# Fitting a nanobody to a helical site on an InsH domain

A surface that mixes nonpolar side chains, charges and exposed backbone poses a chemical problem: a binder must cover the greasy parts without leaving polar groups buried and unpaired. The target here, a transposase InsH N-terminal domain-containing protein from Eubacteriales, presented such a site, made of helices and connecting loops. All structures and binding outcomes described here were computed, not measured.

Target sequence: MLKQDYYNNFFEIGQQKINFSFFQLGLPDDDPVYTLKNVMEELDFSGLLACYSDKGRTGFNPIMLYAVVTYANMRGVRAVDRIVDLYQRELSFIWLTKGQKPQRDVFL

Starting nanobody sequence: QVQLVESGGGLVQPGGSLRLSCAASGSDSIFFWMGWYRQAPGEQRESVASMSSRGRTHYADSVKGRFTISRDNAKNTVALQMNSLKPEDTAVYYCHALEIDRDTMTFYWGQGTQVTVSS

Co-folded model of the target and the binder:
């Protein structure tokens, strides 16, 4: 139940999608981050979400956090402080987080 | 450099058993989470079983009671004992793991091992 809410929220399942934000972000239609999100939609998160409750609550969607770390790793970035910098300044990461900016302690 | 290396795949008849193993080489860290995914041709990659460093497990409904995950934190290995195998279990099985090391966070995928269940 809570786990499905995280999935539906991140992938926007069952929500009305009025997409005016394309005009404001400036991401091209072929940006690789869209492909990442589409591929992730097919991934089964049940095992990872089971471990999320072991770590406790952070107030952020764990699927979003997974996406951020995964995409950063694909870009060669593994340091948490550098990952935090990415979603403060790069459009593709800002898009992934919907403008949310978790502090580094969220990942530890 | 960390690599996840799977082993133990092969060809087996329905009702048979296999034991998969995944070893994380190149790291002294205890991995926070390790688990198994599988993917059949033309299908999506699905979670099979996983275990946290604290020992919490998760299994897909389709494998509960037949598959058992176990883990050795000292060796950073995870194993999947697969019993009562069915043709529907035919897939490439992948190890997936999360390393948290001081100030870094890294996900890894293995290259996969083929499991074929066929008469």
């Amino acid at each position: 139940m809570l786990k499905q809410d995280y999935y539906n929220n991140f992938f926007e399942i069952g929500q009305q999608k009025i997409n005016f934000s394309f005009f404001q972000l400036g991401l091209p239609d072929d940006d690789p981050v869209y492909t990442l999100k589409n591929v992730m939609e097919e991934l089964d998160f049940s095992g990872l979400l089971a471990c999320y409750s072991d770590k406790g609550r952070t107030g952020f969607n764990p699927i979003m956090l997974y996406a951020v770390v995964t995409y950063a790793n694909m870009r060669g970035v593994r340091a948490v402080d550098r990952i935090v910098d990415l979603y403060q300044r790069e459009l593709s990461f800002i898009w992934l987080t919907k403008g949310q900016k978790p502090q580094r302690d969220v990942f530890l | 450099q960390v690599q996840l290396v799977e082993s133990g795949g092969g060809l087996v008849q329905p009702g048979g058993s296999l034991r998969l193993s995944c070893a994380a080489s190149g790291s002294d860290s205890i991995f926070f989470w390790m688990g198994w995914y599988r993917q059949a041709p033309g299908e999506q990659r699905e979670s099979v079983a996983s275990m946290s460093s604290r020992g919490r497990t998760h299994y897909a409904d389709s494998v509960k009671g037949r598959f058992t995950i176990s883990r050795d934190n000292a060796k950073n290995t995870v194993a999947l004992q697969m019993n009562s195998l069915k043709p529907e279990d035919t897939a490439v099985y992948y190890c997936h793991a999360l390393e948290i090391d001081r100030d870094t966070m890294t996900f890894y995928w293995g290259q996969g091992t083929q499991v074929t269940v066929s008469s």

Numbering runs sequentially along each chain and follows no antibody convention. Substitutions always refer to the binder. Each variant was built from, and compared with, the working design, meaning the best so far.

At the start, the binder's framework met target residues E42 to D44, while CDR1 and CDR2 lay along the helix from S46 to D54. CDR3 covered target Y66, V69 and F107 and formed backbone hydrogen bonds with N73, R78 and V80.

## CDR1 and the base of CDR3

W33Y with L98I was predicted to bind much better. In CDR1, W33 had rested on target G47, L48 and C51, and the smaller tyrosine kept L48 and C51. In CDR3, L98 had made no lasting contact, whereas I98 grazed target L48 and Y66. Binder F32, Y37 and F107 also gained contact with target C51, D44 and T70, respectively. The pair may have let the surfaces settle closer, though neither substitution could be credited alone. This became the working design.

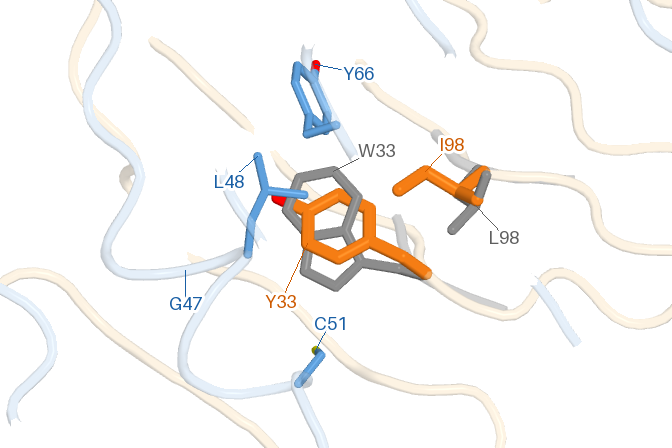
W33Y and L98I beside target G47, L48, C51 and Y66, with old side chains gray, new ones orange and target residues blue. Here and below, any dashes link polar atoms that lie close in one sampled model; some don't hold up in repeat predictions, and the text doesn't count them.

## CDR2 and the tip of CDR3

S53D with R102Q left predicted binding about the same, and the working design stayed. Position 53 in CDR2 remained clear of the target. In CDR3, R102 had only brushed target R104 and L108, and glutamine brushed L108 alone. Such peripheral positions could plausibly absorb these changes of charge.

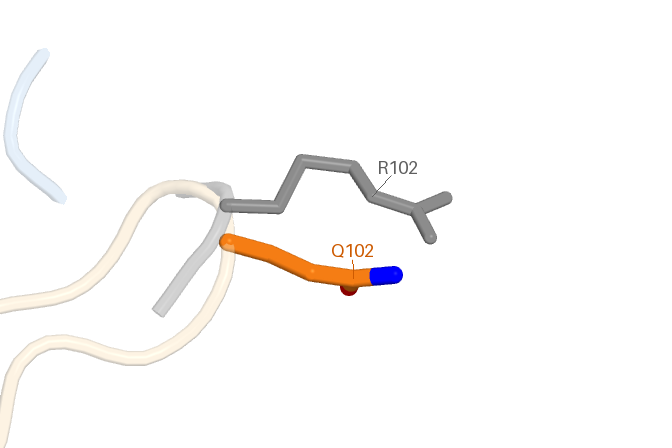
R102Q, with no target residue near enough to be drawn.

D103E and F107L together made no real difference to predicted stability and were not kept. Glutamate lost the salt bridge to target R104 but preserved the backbone hydrogen bond with V80. Leucine, like phenylalanine, lay against target Y66, V69 and T70 and kept its backbone bond to N73. Apparently neither the salt bridge nor the ring was essential.

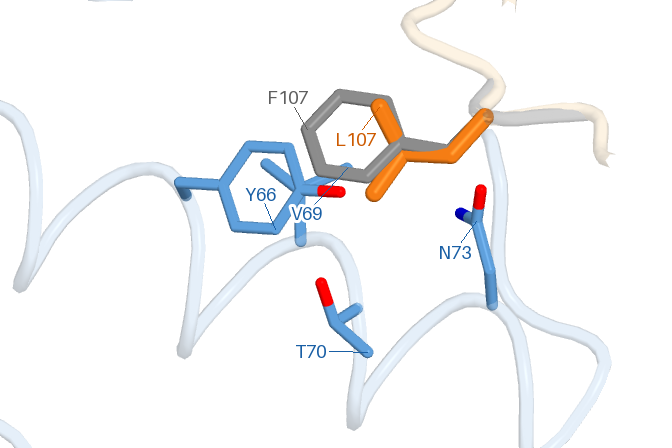
F107L with target Y66, V69, T70 and N73.

The variant carrying H58L and D103V was predicted to bind much worse. H58, in CDR2, had spanned target S46, G47 and A50, but leucine reached only S46. V103 lost the same salt bridge that E103 had given up harmlessly. That suggested the flat histidine ring suited this stretch of small residues, although valine may have carried its own cost.

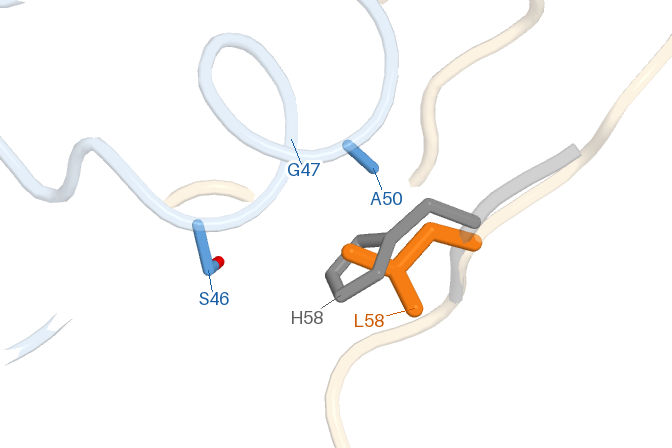
H58L with target S46, G47 and A50.

Combining S52T with D103E was predicted to be roughly neutral, so neither was adopted. T52 touched target C51 as serine had, and E103 again lacked the salt bridge. In the framework, Y37 let go of target D44 while Q44 gained contact with target L43 and D44, a possible compensation.

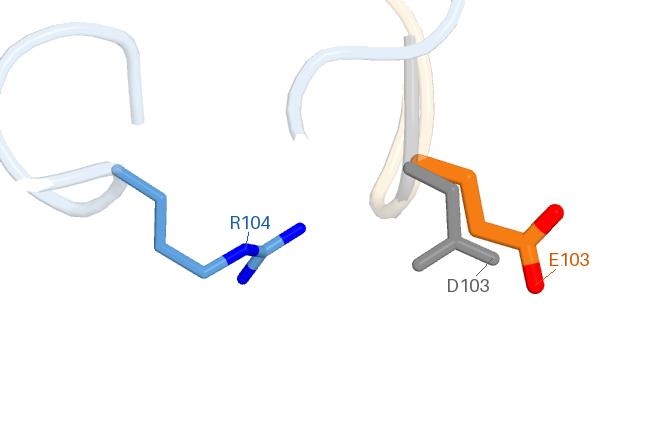
D103E with target R104.

## The helical face and the R78 loop

Y33I with F107Y was predicted to destabilize the complex greatly. No reliable binding mode emerged, so only the old contacts offered clues. Isoleucine removed the ring lying on target L48 and C51, and tyrosine added a hydroxyl that may have crowded the surface around target Y66, V69 and T70.

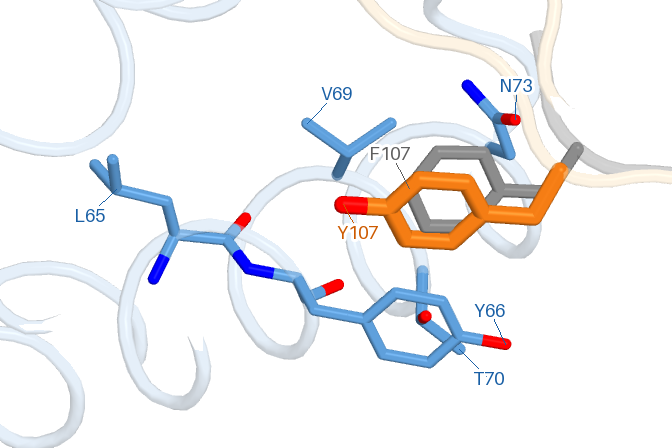
F107Y, overlaid on the earlier design's pose, with target L65, Y66, V69, T70 and N73.

Predicted binding hardly changed with S52V and T106S, and the working design was retained. Valine maintained the contact with target C51. In CDR3, serine stayed against target R78 and added a hydrogen bond to it. Binder R45 gained contacts with target E42 and L43 as Y37 lost D44, so gains and losses may have cancelled.

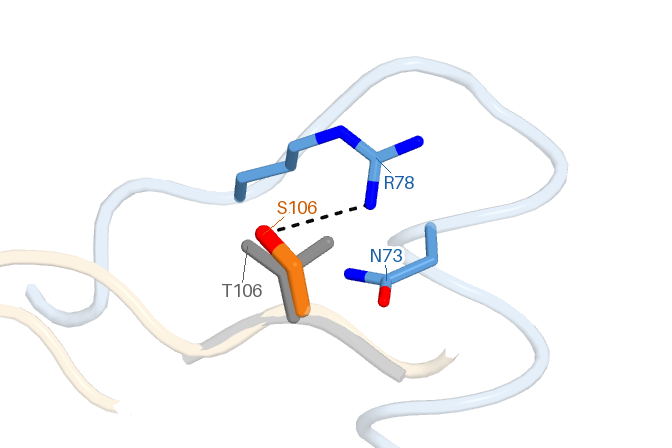
T106S with target N73 and R78.

Y33T and T104Y were predicted to weaken binding sharply. T33 lost target L48 and scarcely reached C51, and binder Y37 again released D44. Y104, in CDR3, lay on target R78 and A79 just as threonine had. The likelier cause was therefore the short side chain at 33, which left nonpolar surface uncovered.

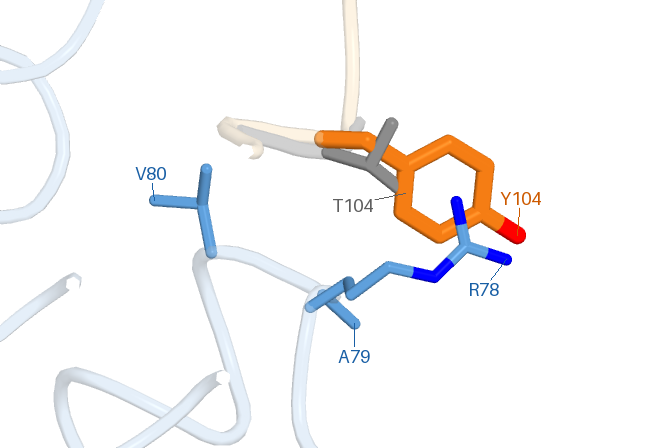
T104Y with target R78, A79 and V80.

With R102W and F107R, the complex was predicted to be far less stable, and the binder could not be placed with confidence. Arginine at 107 would bring a charge against target Y66 and V69, probably shedding water without finding a partner. Bulky tryptophan at the previously peripheral position 102 may also have interfered.

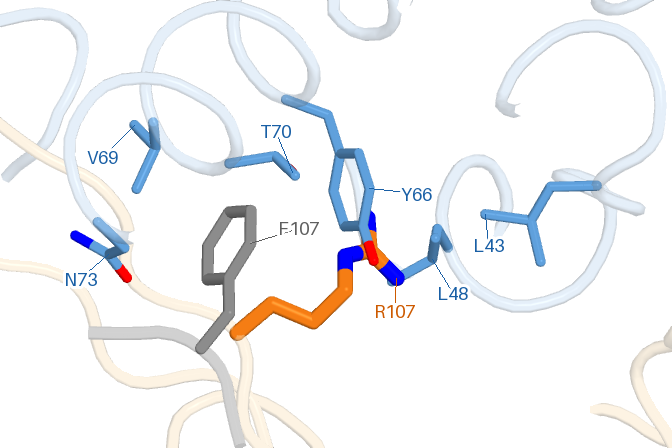
F107R, overlaid on the earlier design's pose, with target L43, L48, Y66, V69, T70 and N73.

The pair I98L and R102T was predicted to bind much worse. Restoring leucine removed the light contacts with target L48 and Y66. Binder F107 lost target T70 and binder R45 lost its backbone bond to D44, although S50 gained a hydrogen bond to target G47. T102 brushed target L108, much as the tolerated glutamine had. This hinted that isoleucine at 98 helped seat CDR3, without excluding a penalty from threonine.

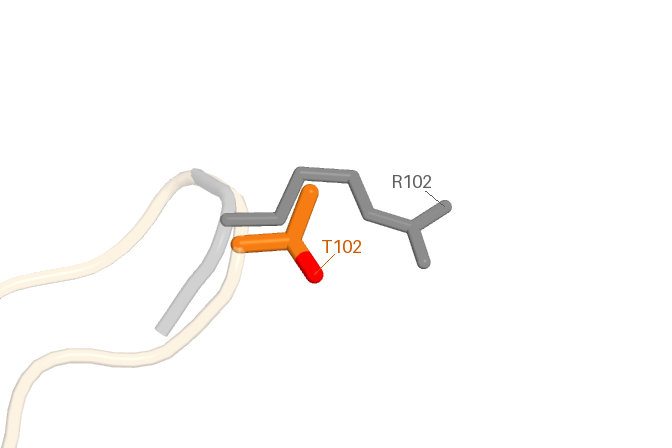
R102T, with no target residue within drawing distance.

F32L with T104I was predicted to bind about as well as the working design, which stayed in place. Leucine, in CDR1, gave up target C51 for a glancing contact with target F107, while isoleucine kept target R78 and A79. Despite the loss of binder R45's backbone bond to D44, both positions appeared to accept these aliphatic side chains.

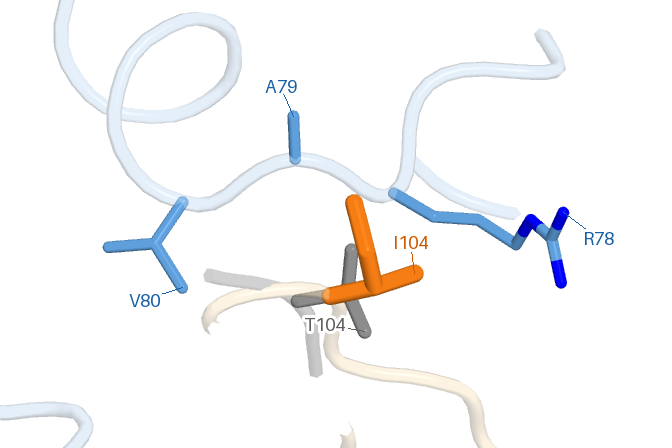
T104I with target R78, A79 and V80.

## The surfaces around target V69 and C51

S52V with M105D was predicted to destabilize the complex severely, and the model gave no dependable arrangement. M105, in CDR3, had lain against target V69 and F107 while its backbone bonded to N73 and R78. Because S52V had been tolerated in another pairing, the probable culprit was aspartate, a short, charged group on a nonpolar patch.

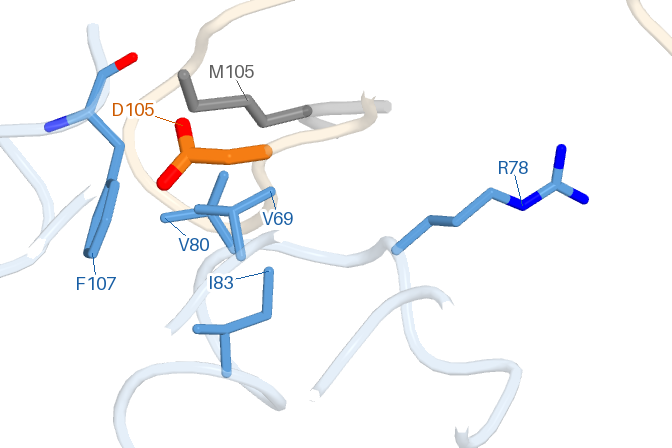
M105D, overlaid on the earlier design's pose, with target V69, R78, V80, I83 and F107.

For S50Q with F107V, the prediction was worse binding. Glutamine, in CDR2, made fuller contact with target G47. Valine kept target Y66, V69 and the N73 bond but fell short of T70. Binder Y33 and H96 gained contacts, while F32 lost target C51 and Y37 lost its packing against D44. Valine may have been too small, or glutamine may have displaced its neighbors.

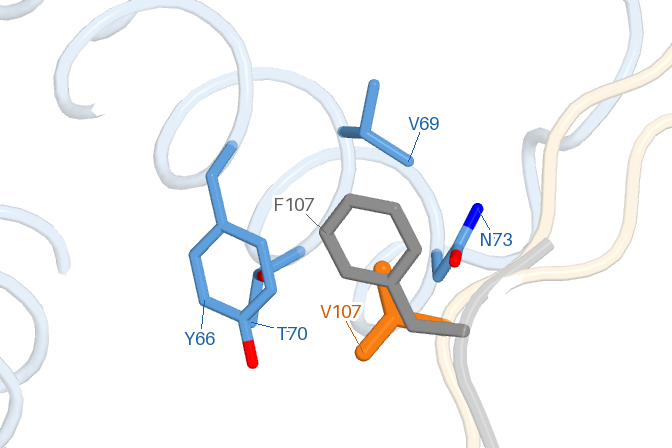
F107V with target Y66, V69, T70 and N73.

M105K with T106I was predicted to bind far worse, and its position on the target was uncertain. Lysine resembles methionine in length but would carry a charge toward target V69 and F107. Isoleucine also removed the hydroxyl beside target R78. With the aspartate result, this suggested that position 105 disfavored either charge.

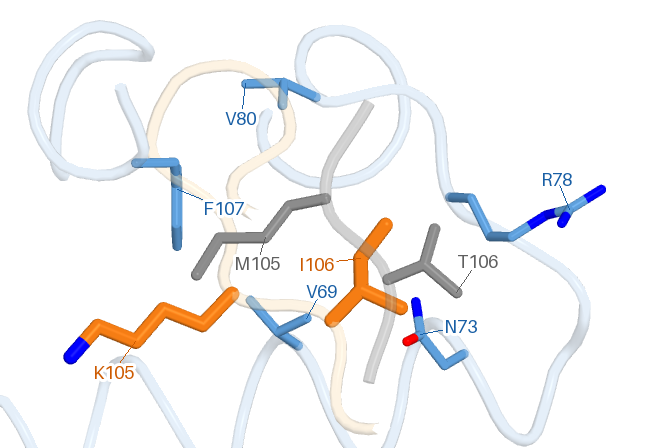
M105K and T106I, overlaid on the earlier design's pose, with target V69, N73, R78, V80 and F107.

A large loss of stability was predicted for R102L with F107H, and no trustworthy complex was obtained. Histidine retained a ring at 107 but would set polar nitrogens against target Y66 and V69. Nonpolar character thus seemed more important there than aromaticity, although leucine at 102 could have contributed.

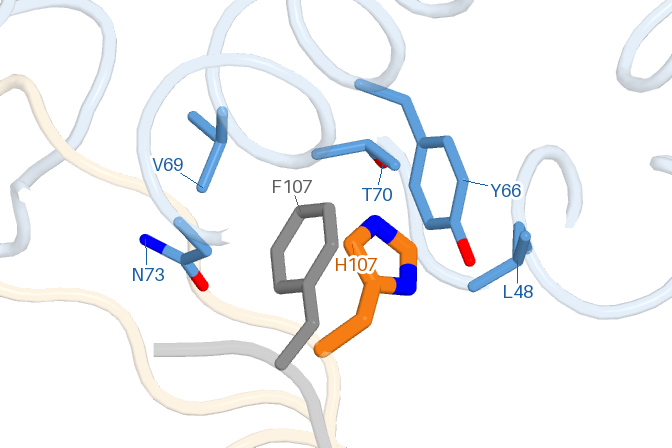
F107H, overlaid on the earlier design's pose, with target L48, Y66, V69, T70 and N73.

M105Y with F107L was predicted to bind better. Tyrosine kept methionine's contacts with target V69 and F107, along with the backbone bonds to N73 and R78, and added a hydrogen bond to target Y52. L107 preserved the phenylalanine's contacts, and binder R45 settled against target L43. F107L had appeared in a neutral variant, so the gain plausibly came from a ring at 105 that covered nonpolar surface and found a polar partner. Both substitutions entered the working design.

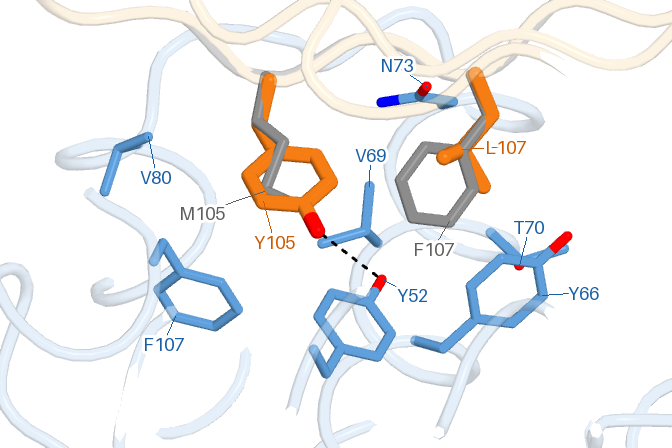
M105Y and F107L with target Y52, Y66, V69, T70, N73, V80 and F107.

Y33E with R56K was predicted to bind much worse, with no credible placement of the binder. Glutamate put a charge where a ring had covered target L48 and C51. In CDR2, lysine kept the positive charge but may not have reproduced arginine's packing and salt bridge with target D54.

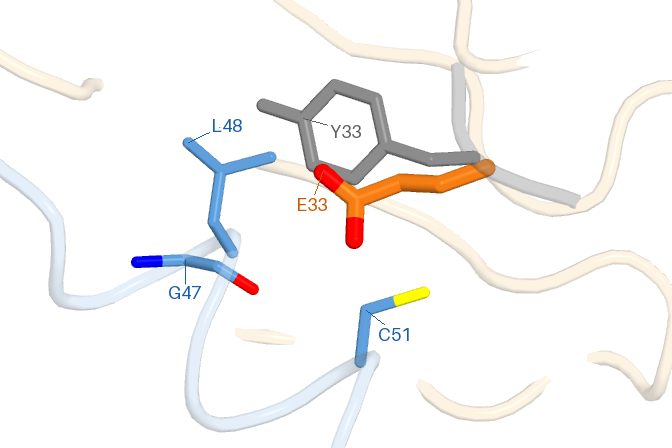
Y33E, overlaid on the earlier design's pose, with target G47, L48 and C51.

## What the predictions favor at this site

The best design carried W33Y, L98I, M105Y and F107L. It was predicted to bind far better than the start, through a confidently modelled interface.

Final nanobody sequence: QVQLVESGGGLVQPGGSLRLSCAASGSDSIFFYMGWYRQAPGEQRESVASMSSRGRTHYADSVKGRFTISRDNAKNTVALQMNSLKPEDTAVYYCHAIEIDRDTYTLYWGQGTQVTVSS

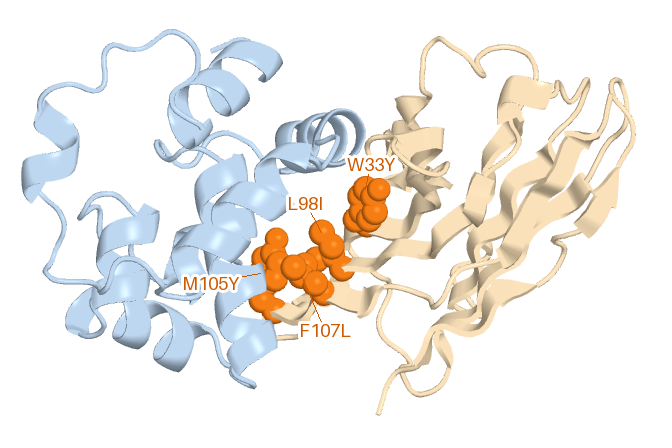
The final complex, with the target pale blue, the binder pale orange and side chains that differ from the start as orange spheres.

Because substitutions came in pairs, preferences at single positions remained inferences. The predictions favored tyrosine at binder position 33 over target L48 and C51, with isoleucine at 98 nearby. Position 105 did best with a large, uncharged side chain against target V69 and F107, especially tyrosine, which reached Y52. Position 107 suited leucine or phenylalanine, both nonpolar and long enough to meet target T70.

Around this core, the favored designs kept binder H58 against target S46 to A50, binder R56 paired with target D54, the framework against target L43 and D44, and the CDR3 backbone bonds. Binder positions 32, 52 and 53 accepted some variation, and the salt bridge from 103 seemed dispensable. The predictions argued most consistently against replacing the ring at 33 with a smaller side chain, placing a charge at 105, or putting a polar or charged group at 107.